Engineer: The target is the DUF5678 domain-containing protein from Lightbulbvirus: MKVYLSRYSNKDTYIKGFPDKKEVVVSMGEAVKLAREKIAETRGTTTFVGFKIHDLDENLKHSLPSY

The starting antibody Fv, with heavy (HC) and light (LC) chains each numbered sequentially, is: VH: QVQLVQSGAEVKKPGASVKVSCKAFGYTFTDYYIHWVRQAPGQGLEWVGWIYPGSGDTNYAQKFQGRVTMTRDTSISTAYMELSRLRSDDTAVYYCARSRQVLWYFDIWGQGTMVTVSS VL: DIQMTQSPSSVSASVGDRVTIACRASESEVRSANWYQQRPGKAPQLLIYASDVLQSGVPSRFSGSGSGTDFTLTINSLQPEDFATYYCQQDYEYPLTFGGGTKLEIK

Backbone model:
Amino acid sequence: MKVYLSRYSNKDTYIKGFPDKKEVVVSMGEAVKLAREKIAETRGTTTFVGFKIHDLDENLKHSLPSY
Amino acid sequence: QVQLVQSGAEVKKPGASVKVSCKAFGYTFTDYYIHWVRQAPGQGLEWVGWIYPGSGDTNYAQKFQGRVTMTRDTSISTAYMELSRLRSDDTAVYYCARSRQVLWYFDIWGQGTMVTVSS
Amino acid sequence: DIQMTQSPSSVSASVGDRVTIACRASESEVRSANWYQQRPGKAPQLLIYASDVLQSGVPSRFSGSGSGTDFTLTINSLQPEDFATYYCQQDYEYPLTFGGGTKLEIK
């Protein structure tokens, strides 16, 4: 089922829960794949990227990176 | 039962400030964003910004940065938007609307507050 | 800022007709849209979120869809109370932006 994928480009807002981007993704599997791909793109850089995945009822299902 | 009730219409001169209130009923005020969206006469909808009443954090559209201040009083479940240095193109109906924290659609809207700026 | 281009700007239709309103996002990352109805003199009301999820209490004659950056609102069997202006909205990034609106007139 569809999920919300929230993106954070700042560690402080990631902890506080204020994303700077949000998208609807067709499934949990696709959302996790997209998040892992974007995180992998930042390896070896100083850029922070984080993701949280919620269902349509706003239940948190995943955090990448995990905290 | 869930509703947002706004303050009444305002008539202002250019250069003045206006402060619009938005009182929440029937839900936990601190758990939802309050957004402000305006609509000039005969025009579409324009997002001004949000406040998260639980923390007081805000985010303003860059167009309004430096002229808008959003505040809240959690003891009376009321959000406020203050817009300063008014000009004639600020004439609009100003709506408050709520959203959930990660769901940025507006499920409840206030009735709107007409702000008229004329010399 | 993301532009939401809505078409048509107005439409005139009869009771019982099927009406489709289109909305397109300027950025490929926008993959969903929300839809609002605004009756004259009233605040907007949410109809659809996440492109195709009907808000509670909204009649089933309303439906939405999305493919890429193209989104549609469909009203099956148009009713007299559907006379209103309809807005799409992107919620991908700030500032949140709305389409220019589609005014639906009942013949």

Analyst: All structures and binding effects here are computed predictions, not measurements.

Engineer: Can I order LC S32N without worrying about losing binding?

Analyst: Yes, predicted binding holds steady. Asparagine rests against target V24 just as this CDR-L1 serine does, and the starting design remains the reference.

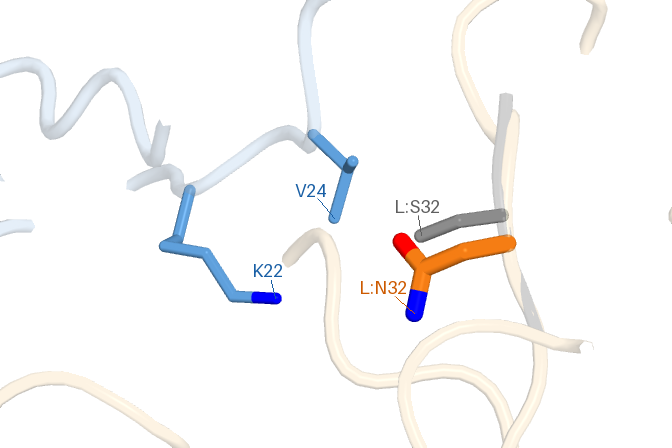
LC S32N beside target K22 and V24, with the old side chain gray, the new one orange and target residues blue. Each close-up shows one of several predicted models, with close polar atoms joined by dashes; a bond that most other predictions lack is treated as absent in the text.

Engineer: Relative to the reference, is LC S32Y tighter or looser?

Analyst: Looser, by prediction, so serine stays. Tyrosine also meets target V24, but its ring may be too bulky for a spot that accepts serine and asparagine.

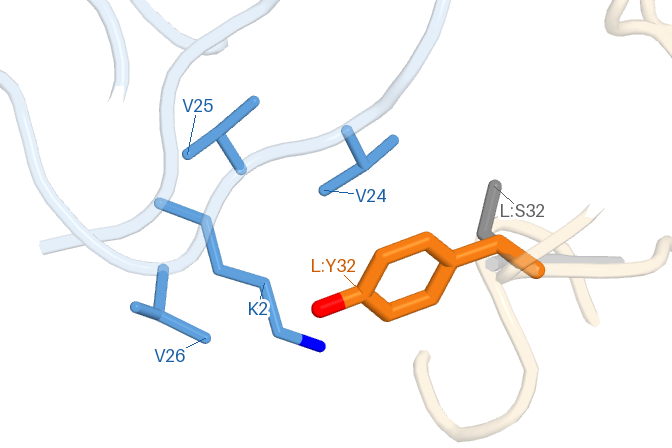
LC S32Y with target K2, V24, V25 and V26.

Engineer: Describe how HC V102F binds compared with the reference.

Analyst: It is predicted to bind about equally, so valine stays. In CDR-H3, phenylalanine keeps the packing against target H54 and E58 and the backbone hydrogen bond to E58. It also reaches target G17 and P19, without evident benefit.

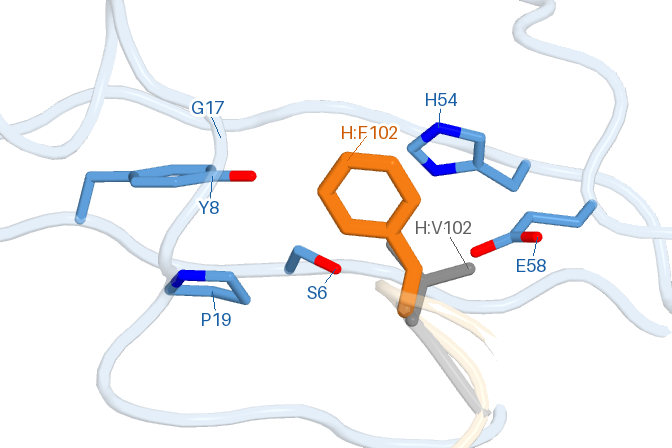
HC V102F with target G17, P19, H54 and E58.

Engineer: Can I order HC Y52P with HC V102L and keep binding?

Analyst: No, predicted binding drops sharply, and neither is kept. In the reference, HC Y52 in CDR-H2 lies against target F18, while HC V102 meets target H54 and E58. The variant cannot be placed reliably on the target. Proline may remove aromatic packing or distort the loop, but this step does not separate the mutations.

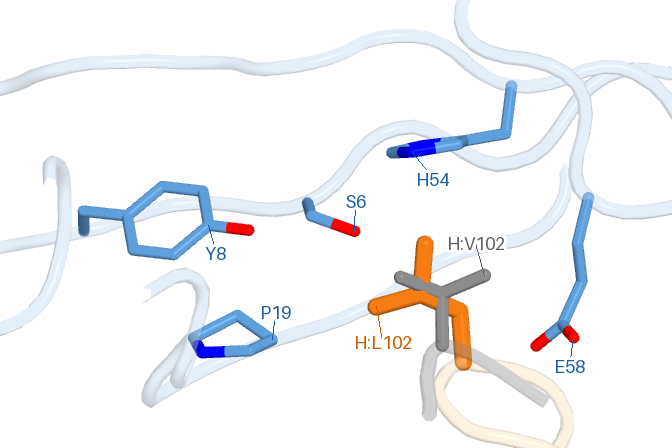
HC V102L with target P19, H54 and E58.

Engineer: Is LC D91E a tighter or a looser binder?

Analyst: Neither; modelled affinity roughly matches the reference, which stands. The CDR-L3 aspartate forms a salt bridge with target K22, whereas the longer glutamate only grazes target Y4 and K22. The contacts don't explain why losing the bridge costs so little.

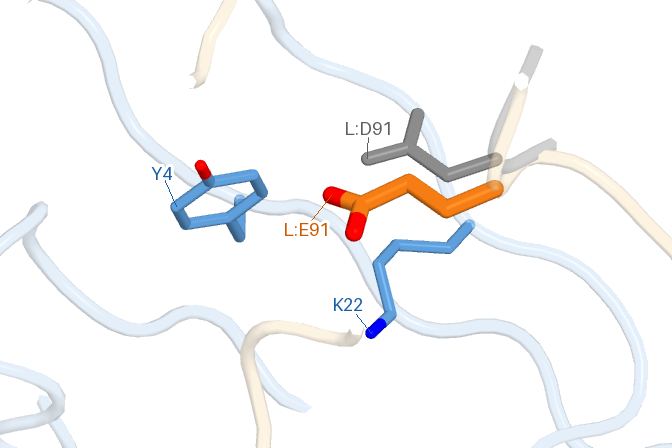
LC D91E with target Y4 and K22.

Engineer: How does HC L103Y compare?

Analyst: It is expected to bind much as the reference does, and is set aside. The CDR-H3 leucine touches target Y4 and E58, and tyrosine retains only Y4. Pairing two aromatic rings here seems to offer no advantage.

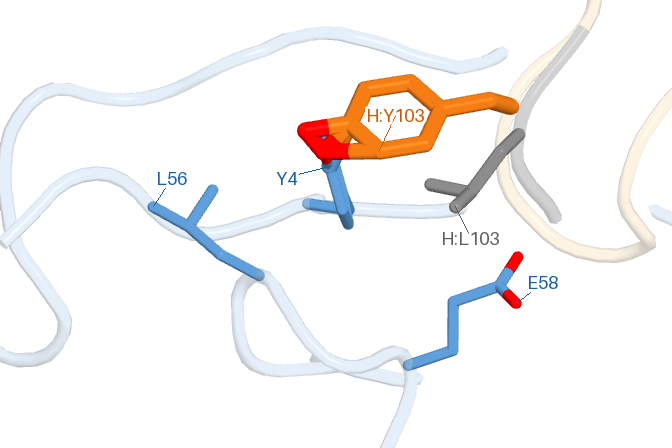
HC L103Y with target Y4, L56 and E58.

Engineer: Can I order LC S51W without losing binding?

Analyst: Yes, predicted binding improves, and this becomes the reference. The CDR-L2 serine hardly reaches target K2, while tryptophan lies against target K2, V24 and V26. Its broad ring probably covers the two valines and the hydrocarbon stretch of the lysine, burying nonpolar surface that serine leaves open.

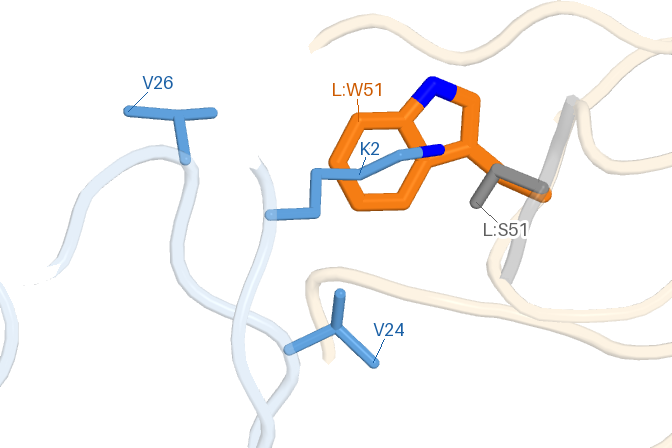
LC S51W with target K2, V24 and V26.

Engineer: Is LC V53W with LC Y92W tighter or looser?

Analyst: Far looser in the prediction, so both are dropped. At LC 53 in CDR-L2, tryptophan turns glancing contact with target K2 and L56 into packing. At LC 92 in CDR-L3, it keeps tyrosine's contacts with target K21 and E23 and the backbone hydrogen bond with K22, and adds packing against K22. These added contacts explain neither the loss nor which mutation causes it.

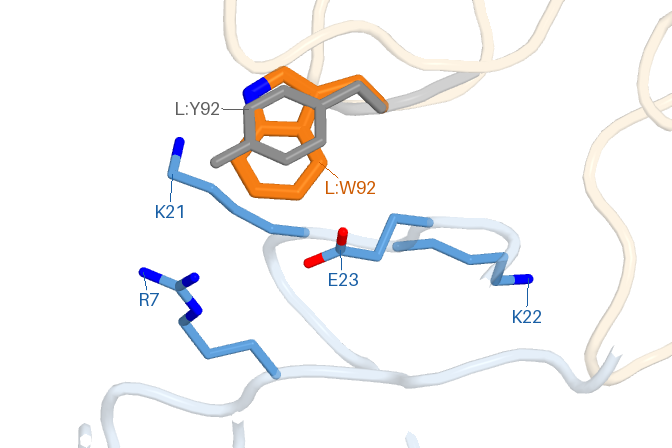
LC Y92W with target K21, K22 and E23.

Engineer: Describe how HC L103A binds relative to the reference.

Analyst: It is predicted to bind more tightly and is carried forward. Alanine still touches target Y4 and trades leucine's packing against target E58 for a backbone hydrogen bond to it. HC R100 also gains a hydrogen bond to the backbone of target D57. A compact residue may let CDR-H3 settle better than leucine or tyrosine does.

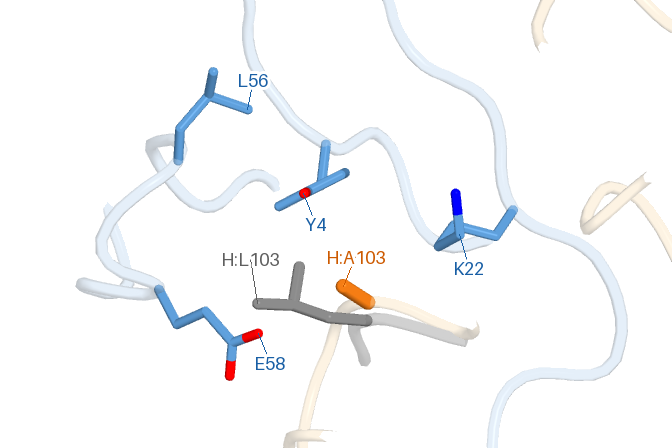
HC L103A with target Y4, K22, L56 and E58.

Engineer: Can I order HC Q101I and expect binding to hold?

Analyst: No, computed binding drops, so glutamine stays. Its backbone hydrogen bond to target E58 disappears, and isoleucine only brushes target G17, P19 and E58. Neighbouring HC V102 also loses its packing against target Y4 and its backbone bond to E58. The beta-branched side chain may shift this stretch of CDR-H3.

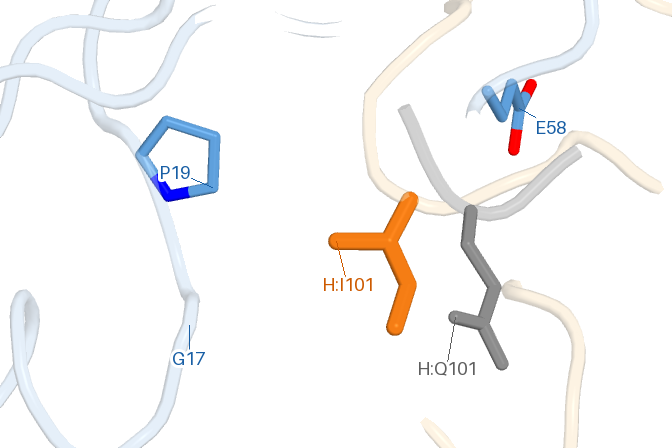
HC Q101I with target G17, P19 and E58.

Engineer: On the current reference, is LC D91E tighter or looser?

Analyst: Neither; predicted affinity is again similar, and aspartate stays. Glutamate gives up the salt bridge to target K22 and only skims target Y4, K22 and V24. LC A50 loses its packing against target V24, while HC V102 gains a backbone hydrogen bond to target K22, which may compensate.

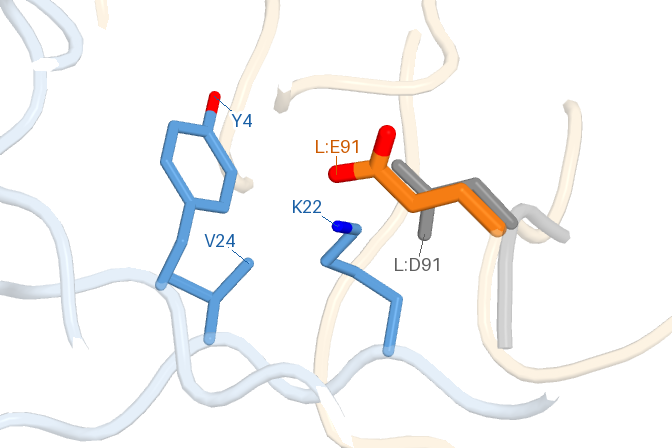
LC D91E with target Y4, K22 and V24.

Engineer: How does HC Y33L with LC E29L bind by comparison?

Analyst: More tightly, by prediction, and both enter the reference. In CDR-H1, leucine keeps little of tyrosine's contact with target F18. LC 29 in CDR-L1 has no consistent target contact before or after. HC Q101 now packs against target G17 and hydrogen bonds to the backbone of target K16 and G17.

Against that, HC R100 loses its salt bridge to target E58, LC S32 its packing against target V24, and LC A50 its backbone bond to target K2. The benefit may come from a repositioned interface, and neither mutation can take the credit alone.

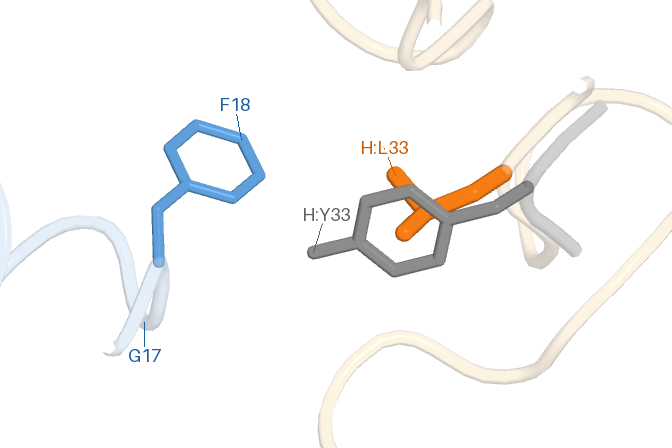
HC Y33L with target G17 and F18.

Engineer: Can I order LC D91F with LC Y92A without losing binding?

Analyst: No, predicted binding falls steeply, and the reference stands. Phenylalanine packs against target Y4, K22 and V24 but forfeits aspartate's salt bridge and backbone hydrogen bond to K22. Alanine keeps its own backbone bond to target K22 but loses tyrosine's packing along K21 to E23.

HC W104, LC S32 and LC W51 each lose a contact too, while HC V102 and LC Y94 gain hydrogen bonds. Removing both charge pairing and aromatic cover from this target strand plausibly causes the drop.

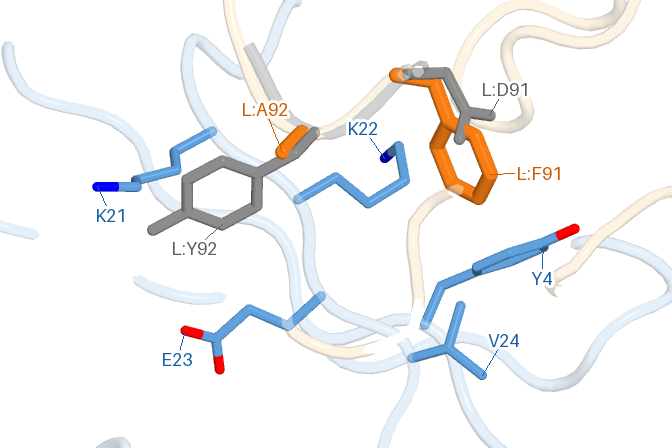
LC D91F and LC Y92A with target Y4, K21, K22, E23 and V24.

Engineer: Is HC R100G tighter or looser than the reference?

Analyst: Neither; computed affinity is about level, so arginine stays. It hydrogen bonds to the backbone of target D57 and leans on target E58, whereas glycine scarcely meets E58. HC Q101 also loses its packing against target G17. This CDR-H3 side chain therefore looks dispensable.

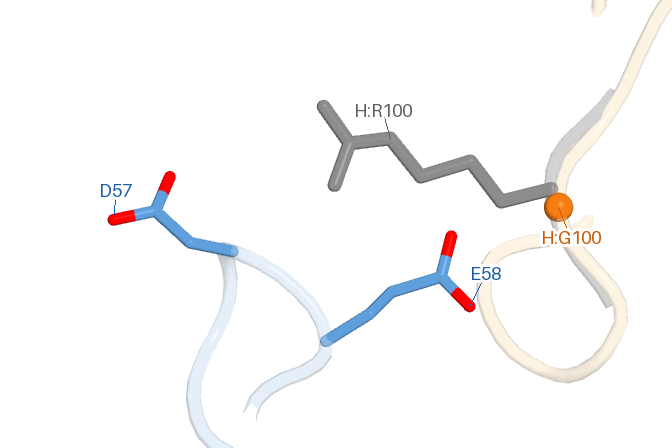
HC R100G with target D57 and E58.

Engineer: Describe the binding of HC A103P with LC E93T.

Analyst: It is modelled as about equal to the reference, and neither is adopted. Proline, which has no backbone NH, loses alanine's hydrogen bond to target E58 but packs against target Y4, K22 and E58. In CDR-L3, threonine replaces the salt bridge to target K21 with hydrogen bonds to K21 and the backbone of target D20. Contacts also shift along HC 100 to 102, with HC R100 regaining its salt bridge to target E58. The gains and losses may cancel.

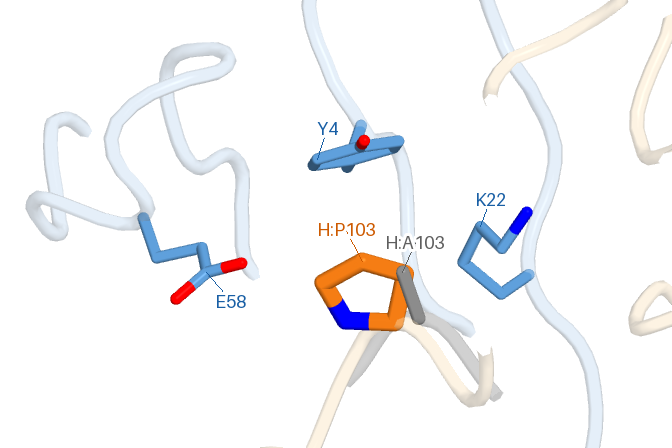
HC A103P with target Y4, K22 and E58.

Engineer: Can I order LC S32L with LC D91G and keep binding?

Analyst: No, a large loss is predicted, so neither is kept. Leucine swaps serine's hydrogen bonds to target K22 for packing along K22 to V24, and glycine loses aspartate's salt bridge and backbone bond to that lysine. CDR-H3 gains backbone bonds to target K22, but HC V102 loses its bond to target E58. Stripping two polar partners from the lysine may be the cause, though this step isolates neither.

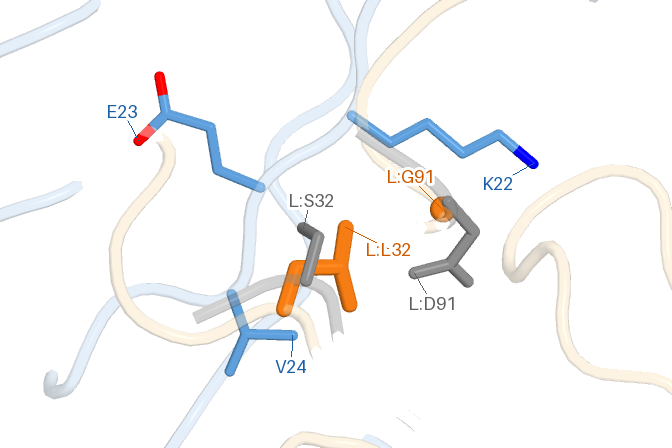
LC S32L and LC D91G with target K22, E23 and V24.

Engineer: Which variant ranks best overall?

Analyst: The one carrying LC S51W, HC L103A, HC Y33L and LC E29L. It has a confidently modelled interface and is predicted to bind far better than the start: VH: QVQLVQSGAEVKKPGASVKVSCKAFGYTFTDYLIHWVRQAPGQGLEWVGWIYPGSGDTNYAQKFQGRVTMTRDTSISTAYMELSRLRSDDTAVYYCARSRQVAWYFDIWGQGTMVTVSS VL: DIQMTQSPSSVSASVGDRVTIACRASESLVRSANWYQQRPGKAPQLLIYAWDVLQSGVPSRFSGSGSGTDFTLTINSLQPEDFATYYCQQDYEYPLTFGGGTKLEIK

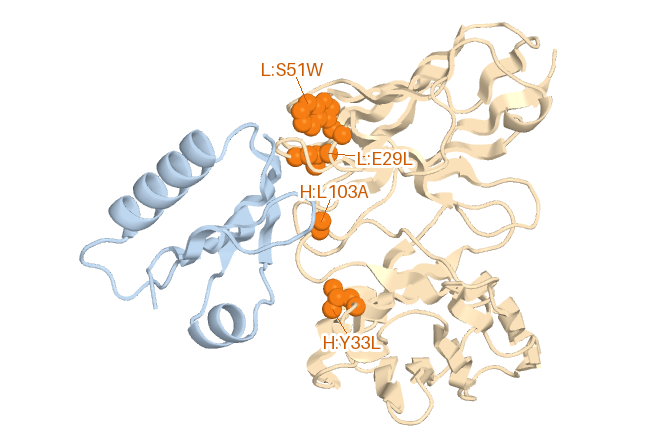
The final complex, with the target pale blue, the binder pale orange and side chains that differ from the start as orange spheres.

Engineer: What does this target want from a binder?

Analyst: The predictions favor a broad aromatic at LC 51, against target K2 and V24, and a compact residue at HC 103 beside target Y4. They favor glutamine at HC 101, which reaches the backbone of target K16 and G17, while the CDR-H3 backbone bonds to target E58.

Along the target strand from K21 to E23, the favored design has a small polar residue at LC 32, an acid at LC 91 and tyrosine at LC 92, with HC W104 against both lysines. HC W50 and HC Y52 cover target F18, and LC D52 pairs with target K2.

The predictions argue against LC S32Y and HC Q101I. The largest predicted losses come from pairs, so blame stays unassigned: HC Y52P with HC V102L, tryptophans at both LC 53 and LC 92, and removing the LC 91 acid along with either the LC 32 serine or the LC 92 ring.